The target was an archaeal DUF2080 family transposase-associated protein, with the sequence: MDIVVDVGNSEVTEKVVSKFGNGAHVFVSKENIGESVKIVFGKCKILKGKLVVDFLGSEIIERVVKGIGTGAHVIVPREYIGKEIKLVIGL

The starting design was a 94-residue minibinder, with the sequence: SPFDEAEMRAFFNELRADPEYGFVGPDAPADAAEAMIELDLEEGRASPERIASGLEVLERRAREYVREAGVEDPEEVLAEARRRHDELRRRYLQ

The two are predicted to dock like this:
């Protein structure tokens, strides 16, 4: 079953999850500090401003972007280290 | 763009201050060095020279960690820093 999310005005970026201490994270732009982002793991694609997510094969979580050093990041579950994810910012 | 060692020390201390990040144990100095490399890449300020200079101070930062944190096994921390120095050079400076 596919879930369709309208992302027409949102920024969607792909990142590879990296180890961070005993957990995992991805860096995001520092201009997004304080904003909420949706992180999509698994099978999804972008078609004409919509994010099409395979509900049974995907996971979506929400995180608030936090500052770290001179940049910003979001924490990601460590099971995704080395995997590519999609970040939807500004939804 | 030269590496600022005081900036790196402040970054490592920031990482250690948040227990949810888990920057503790023998690999913490090297994990922090790698996180700094990744931050520099994300911010568009990474260069072979900056990465190399950051890695040149890794063992000194490991000695500071041993002294300041009262680690259980100082020799393991220092050995890990030396091993990870070579690994990080291979990974990021090839």
């Amino acid at each position: 079953m596919d879930i369709v999310v309208d992302v027409g005005n949102s920024e969607v970026t792909e990142k590879v999850v990296s180890k961070f201490g005993n957990g995992a994270h991805v860096f995001v732009s520092k201009e997004n500090i304080g904003e909420s982002v949706k992180i999509v793991f698994g099978k999804c694609k972008i078609l004409k401003g919509k994010l099409v997510v395979d509900f049974l094969g995907s996971e979506i979580i929400e995180r608030v972007v936090k500052g770290i050093g001179t940049g910003a990041h979001v924490i990601v579950p460590r099971e995704y280290i080395g995997k590519e994810i999609k970040l939807v910012i500004g939804l | 763009s030269p590496f600022d060692e005081a900036e790196m020390r402040a970054f490592f201390n920031e990482l250690r201050a948040d227990p949810e990040y888990g920057f503790v144990g023998p690999d913490a100095p090297a994990d922090a060095a790698e996180a700094m490399i990744e931050l520099d890449l994300e911010e568009g300020r990474a260069s072979p020279e900056r990465i190399a200079s950051g890695l040149e101070v890794l063992e000194r930062r490991a000695r500071e960690y041993v002294r300041e944190a009262g680690v259980e096994d100082p020799e393991e921390v220092l050995a890990e820093a030396r091993r990870r120095h070579d690994e990080l050079r291979r990974r990021y400076l090839q």

The site lay across the target's strands and two of its loops, one containing F20, G21 and N22 and the other G69 and T70. Target F20, F27 and I68 offered hydrophobic surface, accompanied by polar residues such as K15, S18, K19, H25 and H73. The binder met this site with its first two helices and the loops that follow them. Nothing was measured in the laboratory: the structures and the effect of each swap were computed predictions. Each step was made on, and compared with, the best design so far, called the parent.

Step 1 combined F11L and E42R in the binder and was expected to reduce affinity greatly. In the parent, F11 on helix 1 rested against target I68 and G69, while E42 on helix 2 formed a salt bridge with target K15 and touched target F27. The variant could not be placed reliably on the target. A smaller hydrophobic side chain and a positive charge beside a lysine were both plausible causes, but their effects could not be separated.

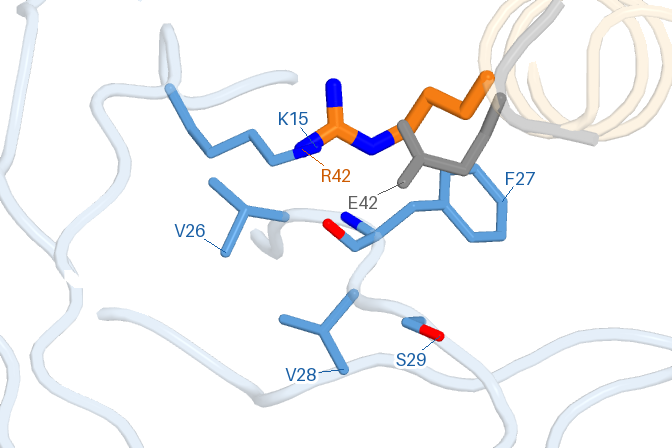
E42R near target K15 and F27, with the variant overlaid on the parent's pose; the old side chain is gray, the new one orange and target residues blue. Here and below, any dashes link polar atoms that lie close in one sampled model; only those that persist from model to model count as bonds in the text.

Step 2, A35T on helix 2, was expected to enhance affinity. Both alanine and threonine lay against target F20, and the somewhat larger threonine may have filled the space beside the ring more closely. The contacts did not clearly explain the gain, since no new partner appeared and binder E14 and Y21 both lost their packing against target I68. The T35 design became the parent.

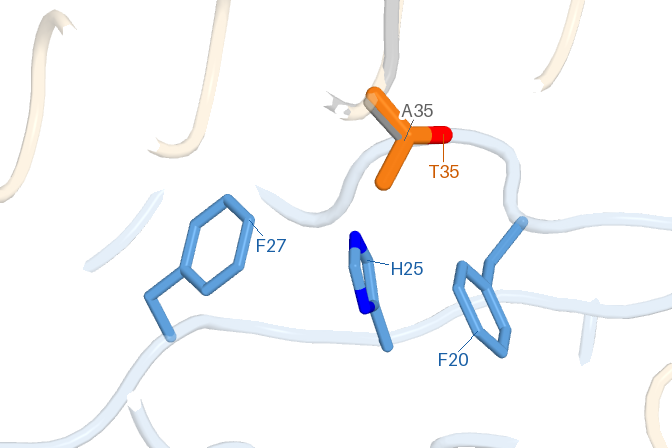
A35T beside target F20, H25 and F27.

In step 3, Y21T and T35Y together were expected to reduce affinity sharply. Binder Y21, in the loop after helix 1, had touched target F20, H73 and I75, with a hydrogen bond to H73 and a main-chain hydrogen bond to target N22. Threonine lacks the reach of that ring, while tyrosine at binder position 35 may have crowded target F20. No dependable complex emerged, and either swap could have been responsible.

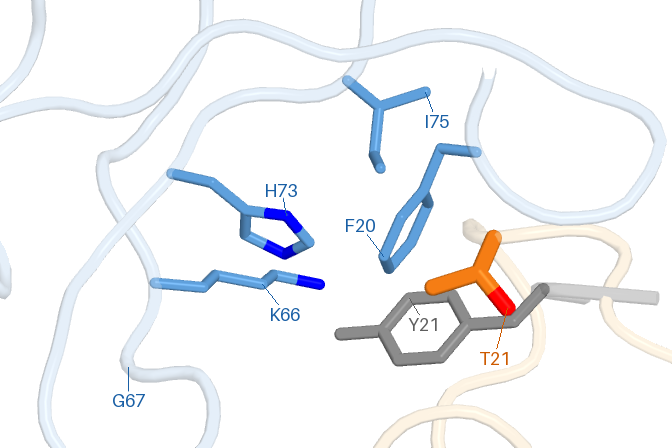
Y21T among target F20, H73 and I75.

Step 4 paired D31N with E42R, and a large reduction in affinity was expected. Binder D31 on helix 2 had formed a salt bridge with target K19, whereas the neutral N31 only grazed target K19 and G21. Binder R42 still lay against target F27, but placed a positive charge near target K15, where glutamate had supplied a negative one. The loss of both salt bridges, with repulsion replacing one, probably accounted for the result, though the share of each swap was unknown.

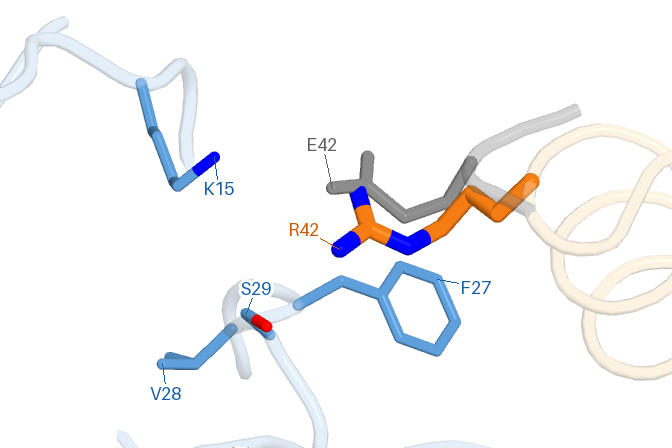
E42R with target K15, F27, V28 and S29.

The single swap F23I, in step 5, was expected to reduce affinity severely. The parent's loop phenylalanine had nestled against target F20 and G21, and with isoleucine the binder's position became uncertain. Hydrophobicity alone therefore seemed insufficient here. A flat ring may fit against an aromatic side chain and the exposed backbone of a glycine better than a branched side chain does.

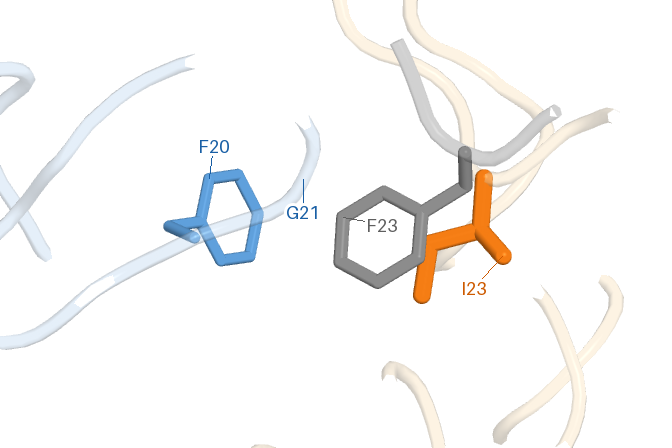
F23I near target F20 and G21, with the variant overlaid on the parent's pose.

Step 6 introduced L39A and E42Q on helix 2, a pair expected to reduce affinity greatly. Both original residues had leaned on target F27, and binder E42 had also paired with target K15. Alanine removes most of leucine's hydrophobic surface, while glutamine keeps the shape of glutamate without its charge. Either loss might explain why the variant had no well-defined binding arrangement.

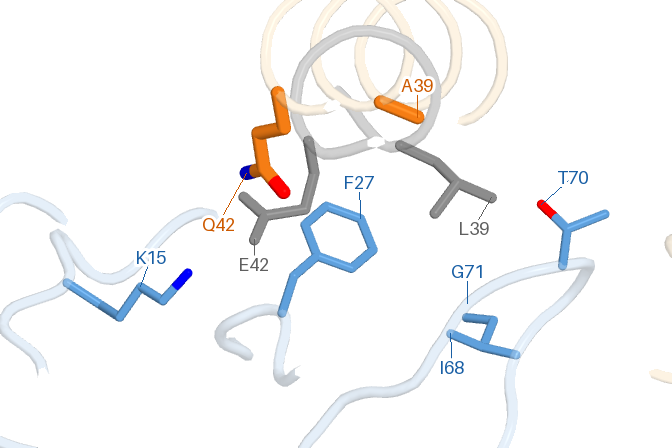
L39A and E42Q near target K15, F27 and I68, with the variant overlaid on the parent's pose.

A large reduction in affinity was expected from step 7, E14M on helix 1. Binder E14 had made a hydrogen bond to the backbone of target G69, and the methionine variant could not be positioned with confidence. Methionine is similar in length but a poor hydrogen-bond acceptor. Because the swap was made alone, it suggested that this polar contact helped hold the helix against the target loop.

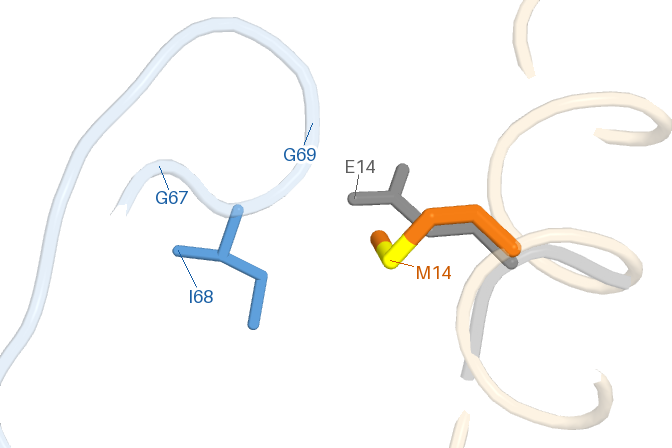
E14M beside target G67, I68 and G69.

Step 8 brought together T35F and V57L, which were expected to reduce affinity markedly. Binder T35 had sat against target F20, whereas V57 on helix 3 had no consistent contact with the target. No reliable complex was obtained. As in step 3, an aromatic ring at position 35 may have been too large for the space, although an effect of L57 on the binder's own fold could not be excluded.

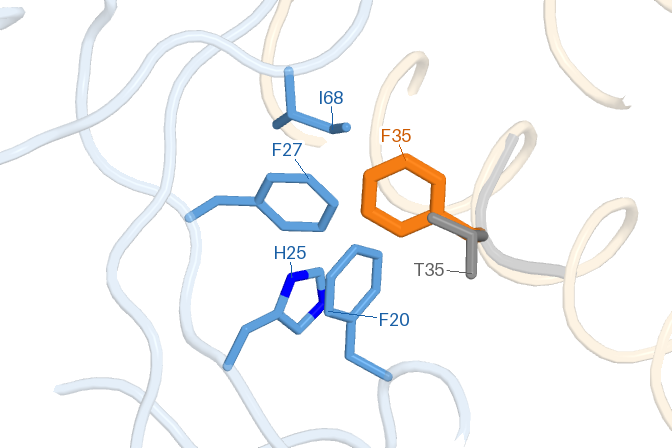
T35F among target F20, H25, F27 and I68.

In step 9, P2A and E43Q were expected to enhance affinity. Binder position 2 had no lasting target contact with either side chain. Binder E43 on helix 2 had formed a salt bridge with target K30 in the starting design, but in the parent it only brushed target K30, T70 and G71. Q43 settled against target T70 and made hydrogen bonds to both its backbone and its side chain. An amide can donate as well as accept hydrogen bonds, which made Q43 the likelier source of the gain, though it was not tested alone. Both swaps joined T35 in the new parent.

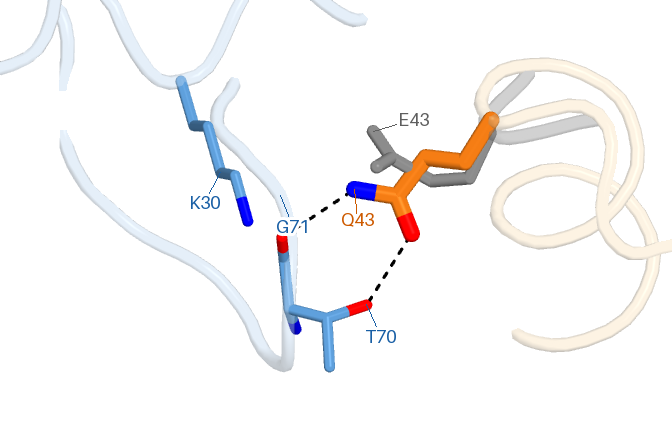
E43Q near target K30, T70 and G71.

Step 10 changed the same position with Q43D and was expected to reduce affinity strongly. Aspartate kept a hydrogen bond to target T70 but lost the backbone bond and the packing that glutamine had provided. Elsewhere, binder D18 gained a salt bridge with target K66 and binder Y21 gained contact with target I75, without making up the difference. The shorter, charged side chain probably lacked the reach and the donor group that suited this loop.

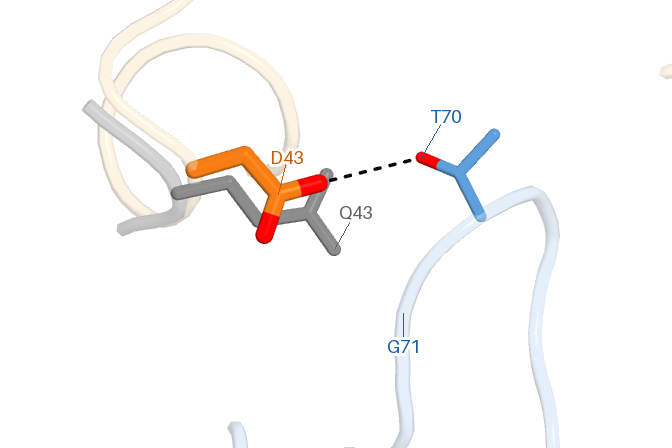
Q43D beside target T70 and G71.

The loop swaps G22S and F23S, in step 11, were expected to reduce affinity. Binder G22 had only skimmed target G21 and N22, and S22 made a backbone hydrogen bond to target N22. Binder S23 kept contact with target G21 but no longer reached target F20. Meanwhile, binder E20 gained a salt bridge with target K66 and contact with target I75, and binder Y21 met target G21. These additions may have cushioned the loss of the ring, since the predicted penalty was milder than for F23I.

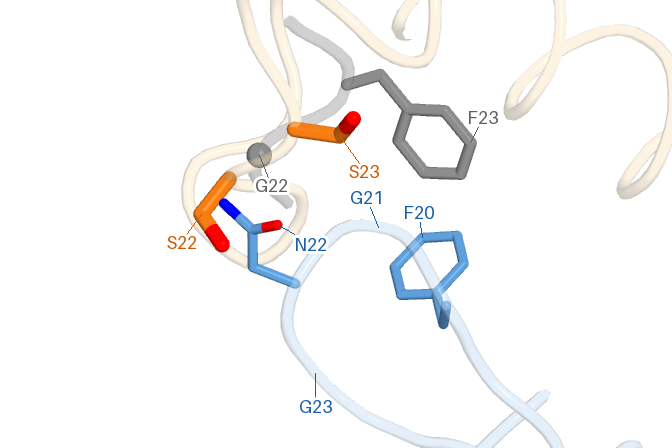
G22S and F23S alongside target F20, G21, N22 and G23.

Step 12 placed E7Q and F11Y on helix 1, with a steep reduction in affinity expected. Binder E7 had made only marginal contact with target T70, whereas F11 had lain on target I68 and G69. The variant had no trustworthy placement. The tyrosine hydroxyl may have been hard to accommodate at a close, largely nonpolar contact, but the accompanying swap left this uncertain.

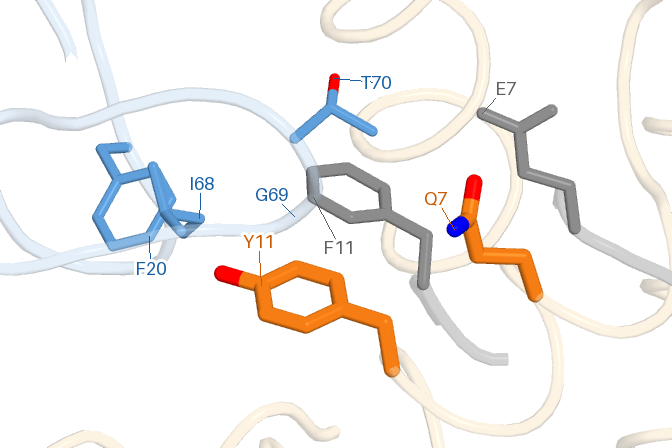
E7Q and F11Y near target F20, I68, G69 and T70, with the variant overlaid on the parent's pose.

E20T and L39Y, tested in step 13, were expected to reduce affinity greatly. Binder E20, in the loop, had scarcely reached target N22, while L39 had rested on target F27. The prediction did not settle on a convincing complex. Crowding by the larger, more polar tyrosine was a reasonable explanation. Together with step 6, this hinted that position 39 suited a medium-sized hydrophobic residue, although neither step changed it alone.

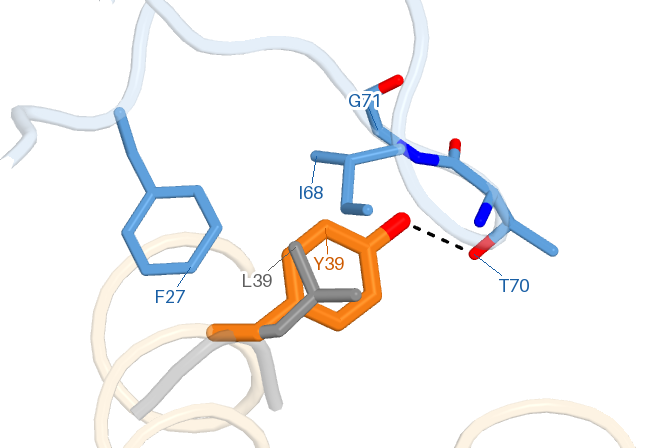
L39Y among target F27, I68, T70 and G71.

Step 14 combined L15M with R45W and was expected to reduce affinity sharply. Binder L15 on helix 1 had spanned target F20 and I68, and R45, in the loop after helix 2, had made a hydrogen bond to target T70. Methionine is more flexible than leucine, and tryptophan replaces a long, adaptable hydrogen-bond donor with a rigid bulky ring. With no reliable structure of the complex, the loss could not be assigned to either.

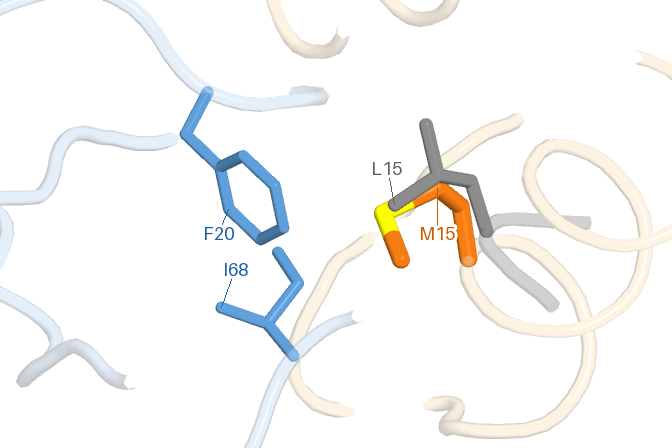
L15M near target F20 and I68.

For step 15, E38W on helix 2, the expected reduction in affinity was large. Binder E38 had packed against target F27, but tryptophan, despite its size, made only glancing contact with that ring. New salt bridges from binder D18 and E20 to target K66, and contact between binder Y21 and target I75, did not compensate. The rigid indole apparently could not lie usefully on this part of the strands.

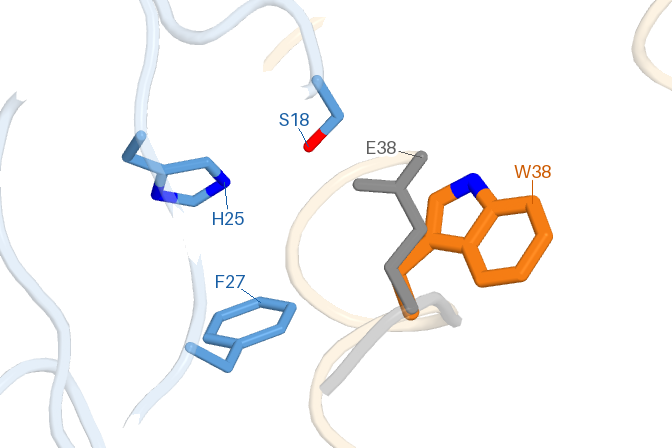
E38W beside target S18, H25 and F27.

In step 16, L15F with E38L was expected to reduce affinity severely. The parent had used L15 against target F20 and I68 and E38 against target F27, whereas the variant's contacts could not be established. Phenylalanine may have overfilled the space at position 15, and leucine at position 38 offered nothing polar to nearby target S18 and H25. Neither explanation was tested separately.

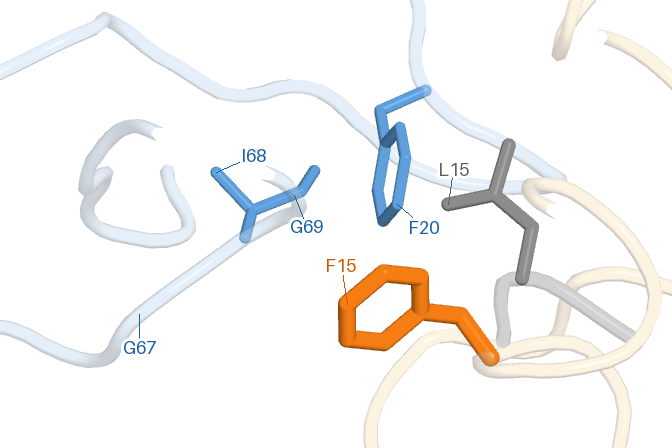
L15F with target F20, G67, I68 and G69.

Step 17 joined F23S to R45Y, and the pair was expected to reduce affinity greatly. The swaps removed the ring that had met target F20 and G21 and the arginine that had bonded to target T70, and no credible binding arrangement remained. The penalty exceeded that of step 11, which also contained F23S. The difference could have reflected the tyrosine at binder position 45, the absence of S22, or both.

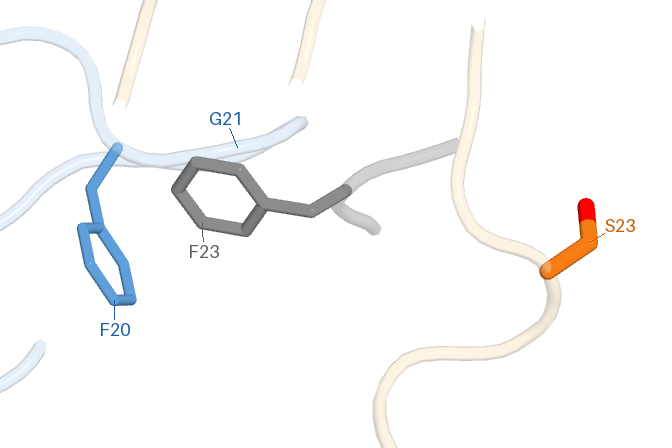
F23S near target F20 and G21, with the variant overlaid on the parent's pose.

Step 18 paired R16A with E38R and was expected to enhance affinity. Binder position 16 on helix 1 had no persistent target contact before or after. R38 kept the contact with target F27 and also lay against target S18 and H25, making hydrogen bonds to both, while binder E14 regained its packing against target I68. Arginine's flexible stem and polar tip seemed to suit this mixed surface better than tryptophan had, although a contribution from A16 remained possible. Both swaps were kept.

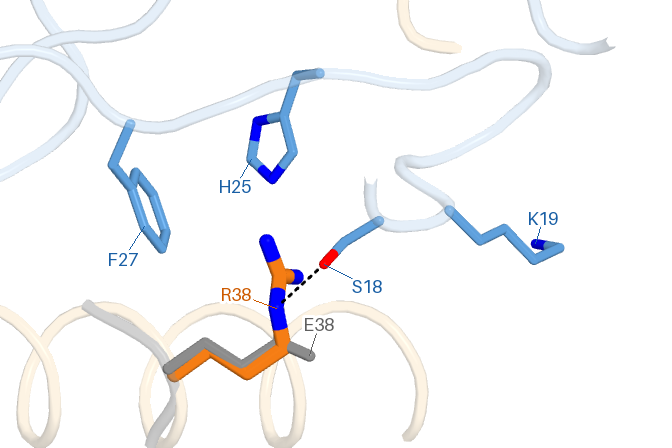
E38R among target S18, K19, H25 and F27.

The best design overall came from step 18 and carried P2A, R16A, A35T, E38R and E43Q. Its interface was predicted with confidence, and the swaps together were expected to enhance affinity greatly over the start. Its sequence was: SAFDEAEMRAFFNELAADPEYGFVGPDAPADAAETMIRLDLEQGRASPERIASGLEVLERRAREYVREAGVEDPEEVLAEARRRHDELRRRYLQ

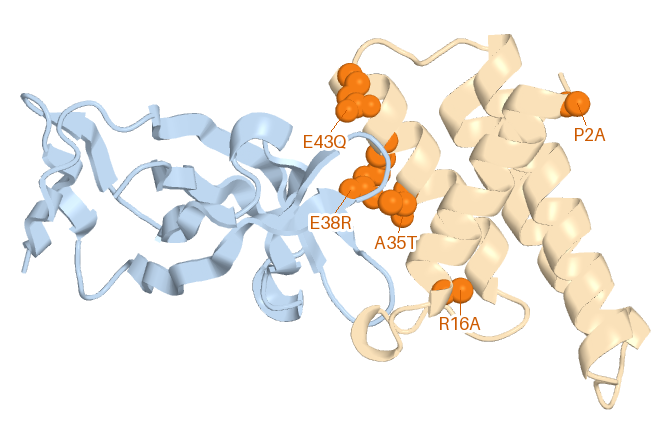
The whole final complex, with the target in pale blue, the binder in pale orange and the side chains that differ from the start as orange spheres.

The predictions favored a binder that covered target F20, F27 and I68 with closely fitted side chains. In the binder, these were phenylalanine at positions 11 and 23, leucine at 15 and 39, a compact threonine at 35, and tyrosine at 21, which also made hydrogen bonds to target N22 and H73. Around them, the predictions favored polar residues long enough to reach specific partners: binder E14 for the backbone of target G69, binder E42 for target K15, binder R38 for target S18 and H25, and binder Q43 and R45 for target T70. Single swaps showed most directly that binder positions 14, 23, 35, 38 and 43 mattered, while the case for the others rested on contacts and paired swaps.

The predictions argued against replacing the binder's ring at position 23, removing the hydrogen-bond acceptor at 14, shortening 43 to aspartate or placing tryptophan at 38. With less certainty, they also disfavored aromatic bulk at 15, 35, 39 or 45 and a positive charge facing target K15. Added hydrophobic bulk was no general route to higher predicted affinity, which tended instead to follow a close fit on the hydrophobic patch and well-placed hydrogen bonds around it.